Student: The target is holo-[acyl-carrier-protein] synthase from unclassified Gammaproteobacteria, with this sequence: MIYGIGSDIVKISRIKKIFDIYSDNFAIRILLKEELIKFYESNNKVRFLAMRFAAKEAIVKAMGTGLSKGIWLKDIGIDQDDKGKPFVIFSDKGMKIKESLGIGSSYISLSDDDGLVVAFSVLMSLGKR
The binder is a nanobody, numbered straight along its chain, and it starts as: QVQLQESGGGLVQAGGSLRLSCAASGRTLSDFDVAWFRQTPGKEREFVAAIGSSGGRPLYADSVKGRLTISRGNAKNTVSLQMNVLKPDDTAVYYCAAWEADEPLPNVYWGQGTQVTVSS

A model of the two together, with the target as the first chain:
Amino acid sequence: MIYGIGSDIVKISRIKKIFDIYSDNFAIRILLKEELIKFYESNNKVRFLAMRFAAKEAIVKAMGTGLSKGIWLKDIGIDQDDKGKPFVIFSDKGMKIKESLGIGSSYISLSDDDGLVVAFSVLMSLGKR
Amino acid sequence: QVQLQESGGGLVQAGGSLRLSCAASGRTLSDFDVAWFRQTPGKEREFVAAIGSSGGRPLYADSVKGRLTISRGNAKNTVSLQMNVLKPDDTAVYYCAAWEADEPLPNVYWGQGTQVTVSS
């Protein structure tokens, strides 16, 4: 059963403007520690941030939580398997909120072209009933 | 509001060891995620290691796994980086940074850096 879906579109140039001003502090503010490792290894840091920002926004929209549940972009992350396929990870706080909402499997897909990043998320309900 | 000060840097021969310390004043580090970074002139800053406020395993860059260990000091309000089997490529200015783990837009506090020089 689908719990929710979400999408987001991000201009890479918008992220570039923010990164030009705040640099590492912007990355630290929005990325999980696990994501920071990959960010510093990335050959295109602005694109990395744009991809992550879009993905996190899409997932938040799919969760449907709003401010009342207290989940933030820093509570949601993206990692990759050994084939490069993206998957969703959560902070400890994010995991607790996910479980309290009855969310099970979490899926993310990303694409970029012509300076835009598109993210789509599908969140599954945790079991029937 | 938080001030961070690194110490423990210096000159060491290849294969040697150093212990860096990041001491905080103003607030305790118990609610903070803390990370070490390093930078050489003309190059981008590199991530080295991080330790979370809520426990869990520390995180390390692949280039330092097995040689460097990050840890918290219990009552000393510090985070340390034990550096073993040092190589000339480890020569850099090492910085600690800290930020509140549960804050949506945390302020990021940086130390001033400590120089590590590894001679061959």

Tutor: Structures and binding effects here are all computed, taken from how a structure prediction model scores the interface, and none is measured.

Student: Trial 1 makes two substitutions in the starting sequence, L59H in CDR2 and P106L in CDR3. How would you characterise the impact of L59H+P106L on the bound state?

Tutor: The bound state is predicted to be strongly destabilised, so the starting sequence remains the parent sequence. There, the binder's L59 packs on K33, E34 and I37 of a target helix, while P106 packs on the target's R29 and K74 and hydrogen-bonds to R29 through its backbone. The variant has no reliable modelled placement for either new residue, so the contacts can't say which substitution does the harm.

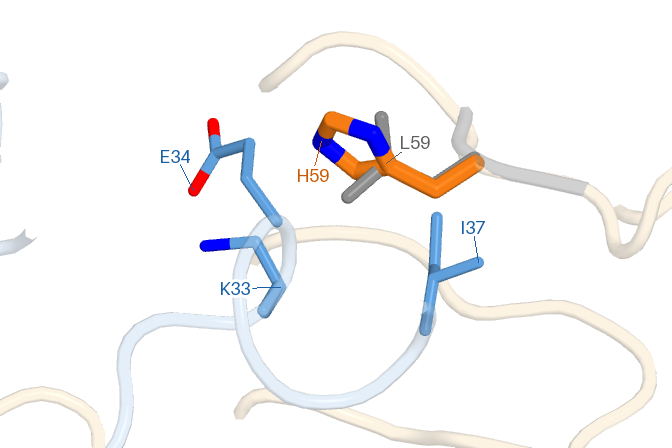
L59H in close-up, with the old side chain gray, the new one orange and the target's K33, E34 and I37 blue. Here and below, any dashes link polar atoms that lie close in one sampled model; a bond that most other predictions lack is treated as absent in the text.

Student: Trial 2 keeps L59 and pairs L105N with P106L, both in CDR3. Does binding to the target get worse or better?

Tutor: Better, most likely, by the prediction, and both substitutions carry forward into a new parent sequence. L105 had no steady contact with the target; N105 hydrogen-bonds to the target's R29 through both backbone and side chain. L106 gives up the proline's backbone bond but packs on the target's Y22, F26 and R29. The binder's D33 loses its salt bridge to the target's K33, so the gain has a cost. A polar side chain at 105 and a greasy one at 106 plausibly suit these neighbours, though the trial can't divide the credit.

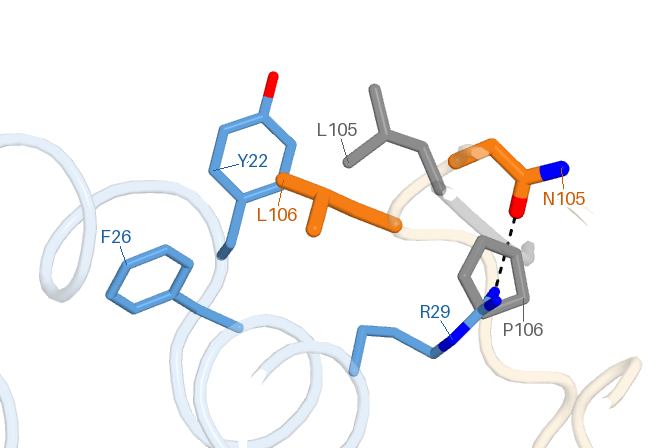
L105N and P106L in close-up, with the target's Y22, F26 and R29.

Student: Trial 3 changes only that new leucine, L106I. Does binding survive intact?

Tutor: No, it is predicted to weaken greatly, and the parent sequence stands. I106 leaves the target's Y22 and F26 and packs on R29 and K74 instead. Nearby, the binder's E100 loses its backbone bond to the target's R29. Isoleucine is just as greasy as leucine, so the likely problem is its different, branched shape.

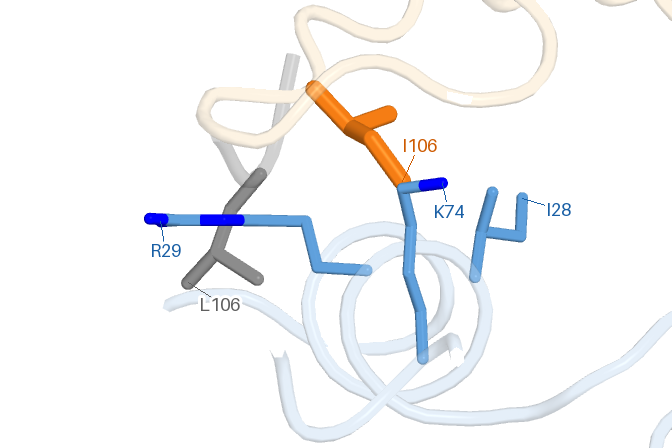
L106I in close-up, with the target's I28, R29 and K74.

Student: Trial 4 combines L59F in CDR2 with N107Q in CDR3. Sort it into one of three bins: stronger binder, weaker binder, or no change.

Tutor: No change, as far as the prediction can tell, so the parent sequence is kept. L59 now touches only the target's K33, and F59 adds E34. Q107 keeps the backbone bond that N107 makes to the target's R29, which fits a bond that doesn't use the side chain. The binder's D33 also regains its salt bridge to K33, and the contacts don't explain why that brings no benefit.

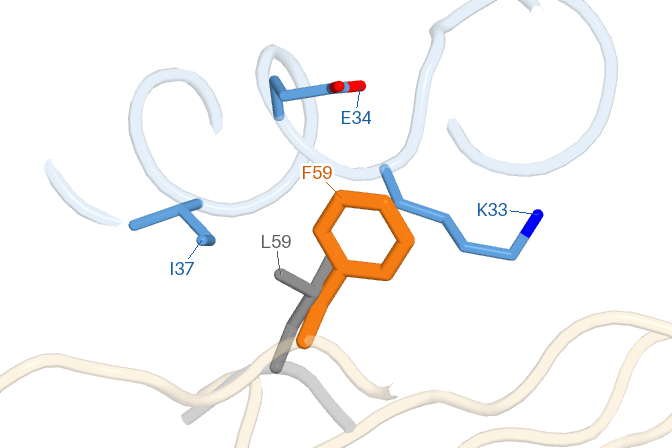
L59F in close-up, with the target's K33, E34 and I37.

Student: Trial 5 brings L59H back, this time with P104Y in CDR3. How would you characterise the impact on the bound state?

Tutor: The bound state is predicted to be stabilised, and both substitutions join the parent sequence. H59 packs on the target's K33 and E34. P104 already packed on W72 in a target loop; Y104 keeps that contact, and its side chain adds a hydrogen bond to the backbone of the target's G70. The binder's D33 recovers its salt bridge to K33. Tyrosine can both stack and hydrogen-bond, which may help, but neither substitution is tested alone.

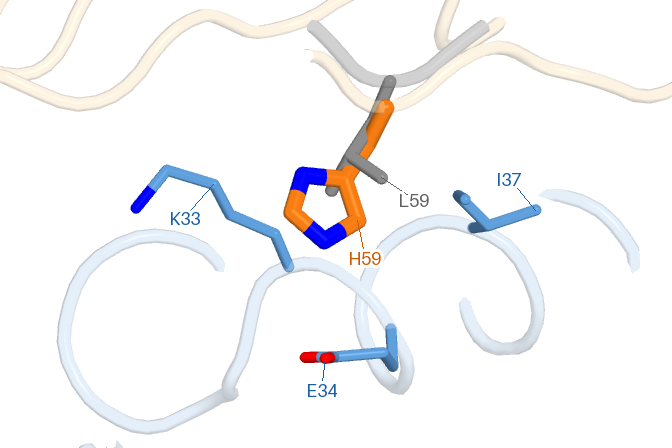
L59H in close-up, with the target's K33, E34 and I37.

Student: Trial 6 puts the starting residues back at two CDR3 positions, N105L+L106P. Better or worse?

Tutor: Worse, most likely, and by a large predicted margin; the parent sequence stays. L105 has almost no contact with the target's R29, where N105 made two kinds of hydrogen bond. P106 regains a backbone bond to R29 but loses the packing on the target's Y22 and F26. The whole modelled pose shifts too, so the drop probably reflects more than these two side chains.

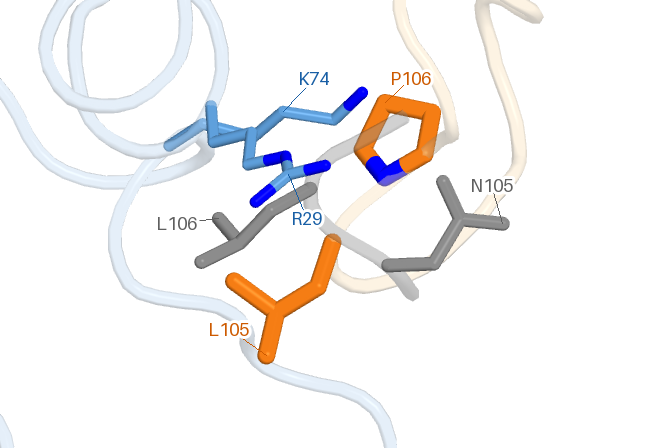
N105L and L106P in close-up, with the target's R29 and K74.

Student: Trial 7 takes D33F in CDR1 together with N107L in CDR3. Does binding survive that?

Tutor: No, the prediction has it weakening greatly, and the parent sequence is unchanged. D33 forms a salt bridge with the target's K33, and N107 bonds to the target's R29 through its backbone. Neither replacement is placed reliably. Phenylalanine has no charge to offer a lysine, a likely part of the loss, but N107L may contribute as well.

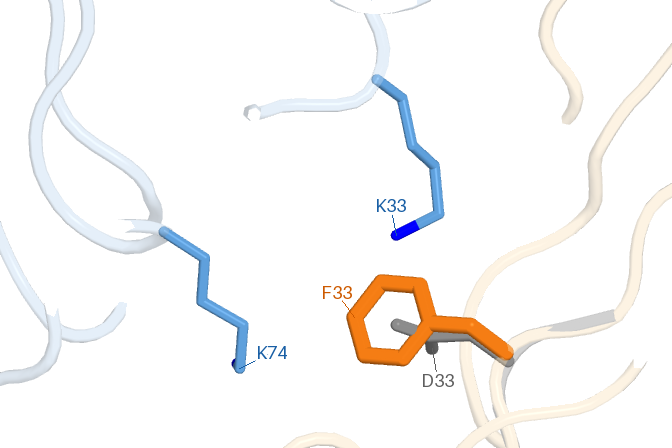
D33F in close-up, with the target's K33 and K74.

Student: Trial 8 joins I51F in CDR2 to Y104R in CDR3. Which bin: stronger, weaker or no change?

Tutor: Weaker binder, by a large predicted margin, so neither is kept. Position 51 makes only marginal contact with the target's K33 before and after. R104, by contrast, loses the bond to the target's G70 and nearly all the packing on W72. Losing the tyrosine's ring and hydroxyl is the likelier cause, though I51F isn't cleared.

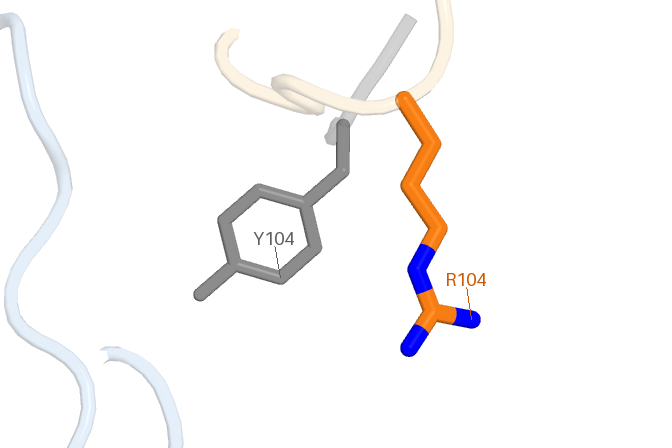
Y104R in close-up, with no target residue near enough to be drawn.

Student: Trial 9 changes two CDR3 neighbours, L106S+N107L. What happens to the bound state?

Tutor: It is predicted to be strongly destabilised, and the parent sequence stands. S106 keeps only a faint contact with the target's R29, and L107 loses the backbone bond to R29. The binder's W99 and E100 let go of R29 too. Serine is small and polar, so it probably can't replace leucine's greasy packing, but the two substitutions can't be separated.

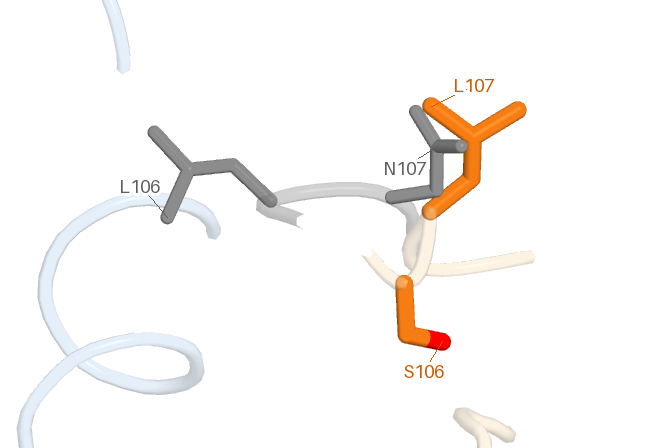
L106S and N107L in close-up, with no target residue near enough to be drawn.

Student: Trial 10 pairs E103Q with Y104T, again in CDR3. Does the target bind it better or worse?

Tutor: Much worse, most likely, in the prediction, so the parent sequence is retained. Q103 keeps the backbone bond that E103 makes to the target's R29. T104 still packs on the target's W72 but loses the bond to G70. Threonine is smaller than tyrosine and not aromatic, which may matter, yet these modest contact changes don't fully account for so large a drop.

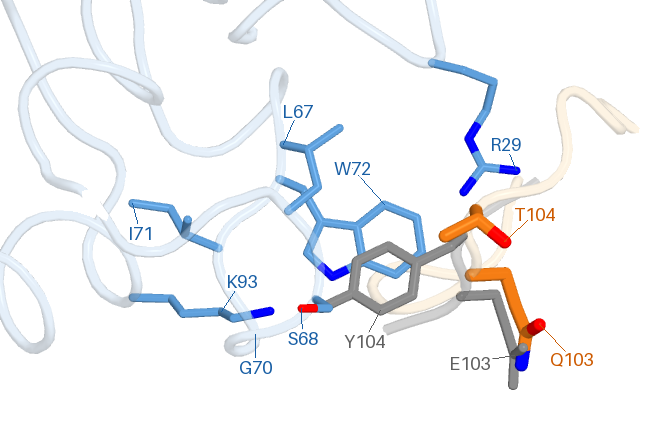
E103Q and Y104T in close-up, with target residues including R29, G70 and W72.

Student: Trial 11 tries N105I+L106S. Does binding come through intact?

Tutor: No, it is predicted to weaken greatly, and the parent sequence holds. I105 barely reaches the target's R29, losing both kinds of hydrogen bond. S106 gains a backbone bond to R29 but gives up the packing on the target's Y22 and F26. The polar and greasy roles of the two positions are swapped, which plausibly suits neither.

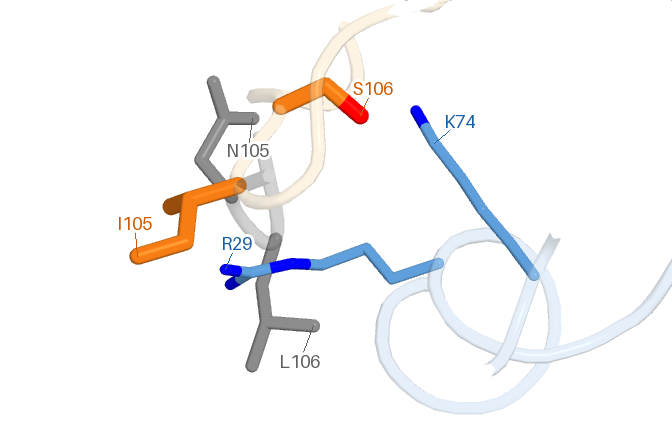
N105I and L106S in close-up, with the target's R29 and K74.

Student: Trial 12 sets serine at two CDR3 positions, Y104S+L106S. Stronger, weaker or no change?

Tutor: Weaker binder, with a large predicted loss, so the parent sequence stays. Y104's contacts with the target's G70 and W72, and L106's with Y22, F26 and R29, have no dependable replacement in the model. Two big side chains become small ones, which probably strips away packing, but the shares can't be told apart.

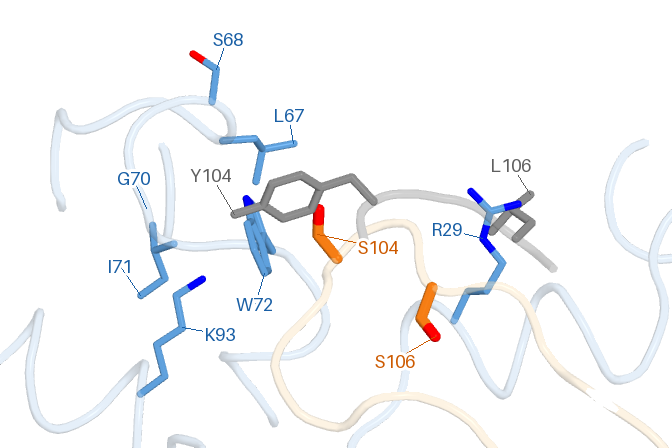
Y104S and L106S in close-up, with target residues including R29, G70 and W72.

Student: Trial 13 is a single substitution, N105Y. How would you characterise its impact on the bound state?

Tutor: The bound state is predicted to be strongly destabilised, and N105 remains. Here the loss belongs to this one position. N105 bonds to the target's R29 through backbone and side chain, and Y105 has no trustworthy placement. Tyrosine can also hydrogen-bond, so its bulk is the likelier trouble.

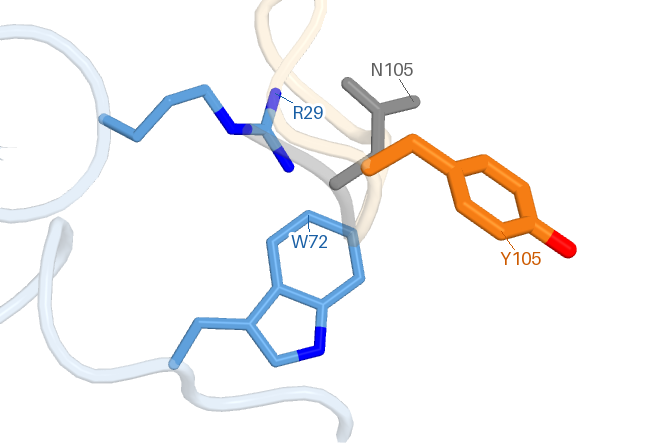
N105Y in close-up, with the target's R29 and W72.

Student: Trial 14 combines A50R in CDR2 with A101S in CDR3. Better or worse?

Tutor: Worse, most likely, and again by a large predicted margin; both alanines stay. A50 packs on the target's K33, and A101 bonds to the target's K74 through its backbone. Neither new residue is placed with confidence. Arginine would bring positive charge towards a lysine, a plausible reason, though A101S may share the blame.

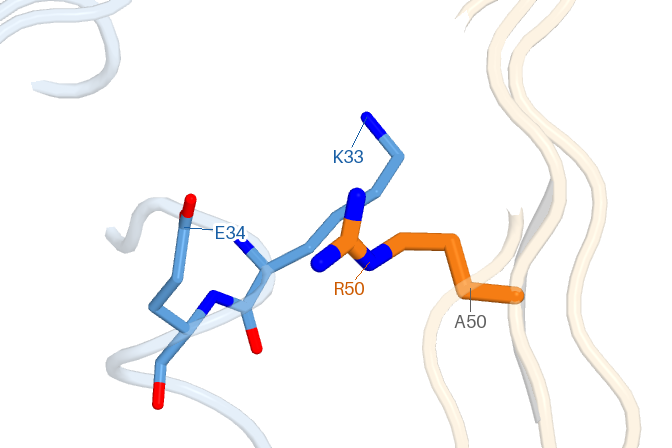
A50R in close-up, with the target's K33 and E34.

Student: Trial 15 makes one substitution in CDR2, G52D. Does binding survive it?

Tutor: Yes, and it is predicted to improve, so G52D enters the parent sequence. G52 hardly met the target's K33; D52 forms a salt bridge with it. The binder's R57 also gains a salt bridge to the target's E34, while H59 loses its packing there. Opposite charges meeting is the likely reason.

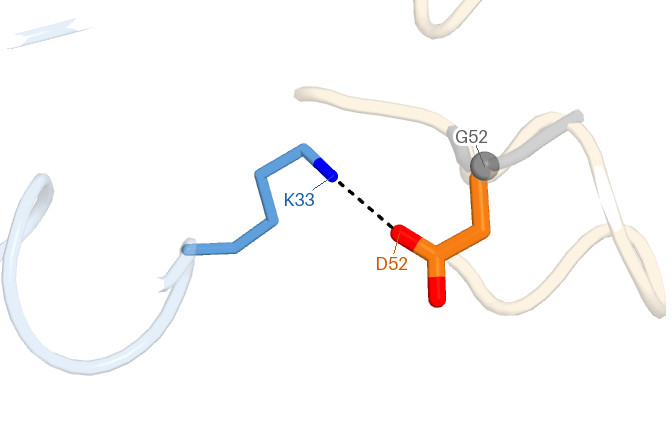
G52D in close-up, with the target's K33.

Student: Which sequence is the overall best?

Tutor: The one from trial 15, carrying G52D, L59H, P104Y, L105N and P106L, and predicted to be far better than the start: QVQLQESGGGLVQAGGSLRLSCAASGRTLSDFDVAWFRQTPGKEREFVAAIDSSGGRPHYADSVKGRLTISRGNAKNTVSLQMNVLKPDDTAVYYCAAWEADEYNLNVYWGQGTQVTVSS

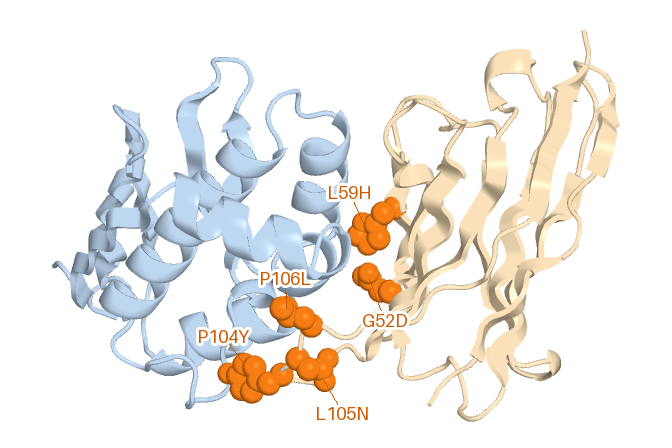
The whole final complex, target pale blue and binder pale orange, with the side chains that differ from the start as orange spheres.

Student: So what does this target want from a binder?

Tutor: The predictions favor negative charge facing the target's K33. D52 earns that on its own; D33 fits, but was only replaced alongside N107L. Position 50 lies close to the same lysine, so a small side chain there looks safer than a positive one.

In CDR3, the target's R29 is the hub. Position 105 favors asparagine: tyrosine fails alone, and leucine and isoleucine fail in pairs. Position 106 favors leucine against the target's Y22 and F26: isoleucine fails alone, and serine and proline fail in company. Position 104 favors tyrosine beside the target's G70 and W72, since arginine, threonine and serine all accompany large losses, though never alone. At 107, glutamine is tolerated, while leucine appears only in failing pairs.

Position 59 is less settled: histidine appears in both a failing and a winning pair, and phenylalanine in a neutral one. The framework contacts, such as F37 and F47 packing on the target's Y40, are untested. So is D62, whose negative charge sits near the target's E41, an arrangement best not added to.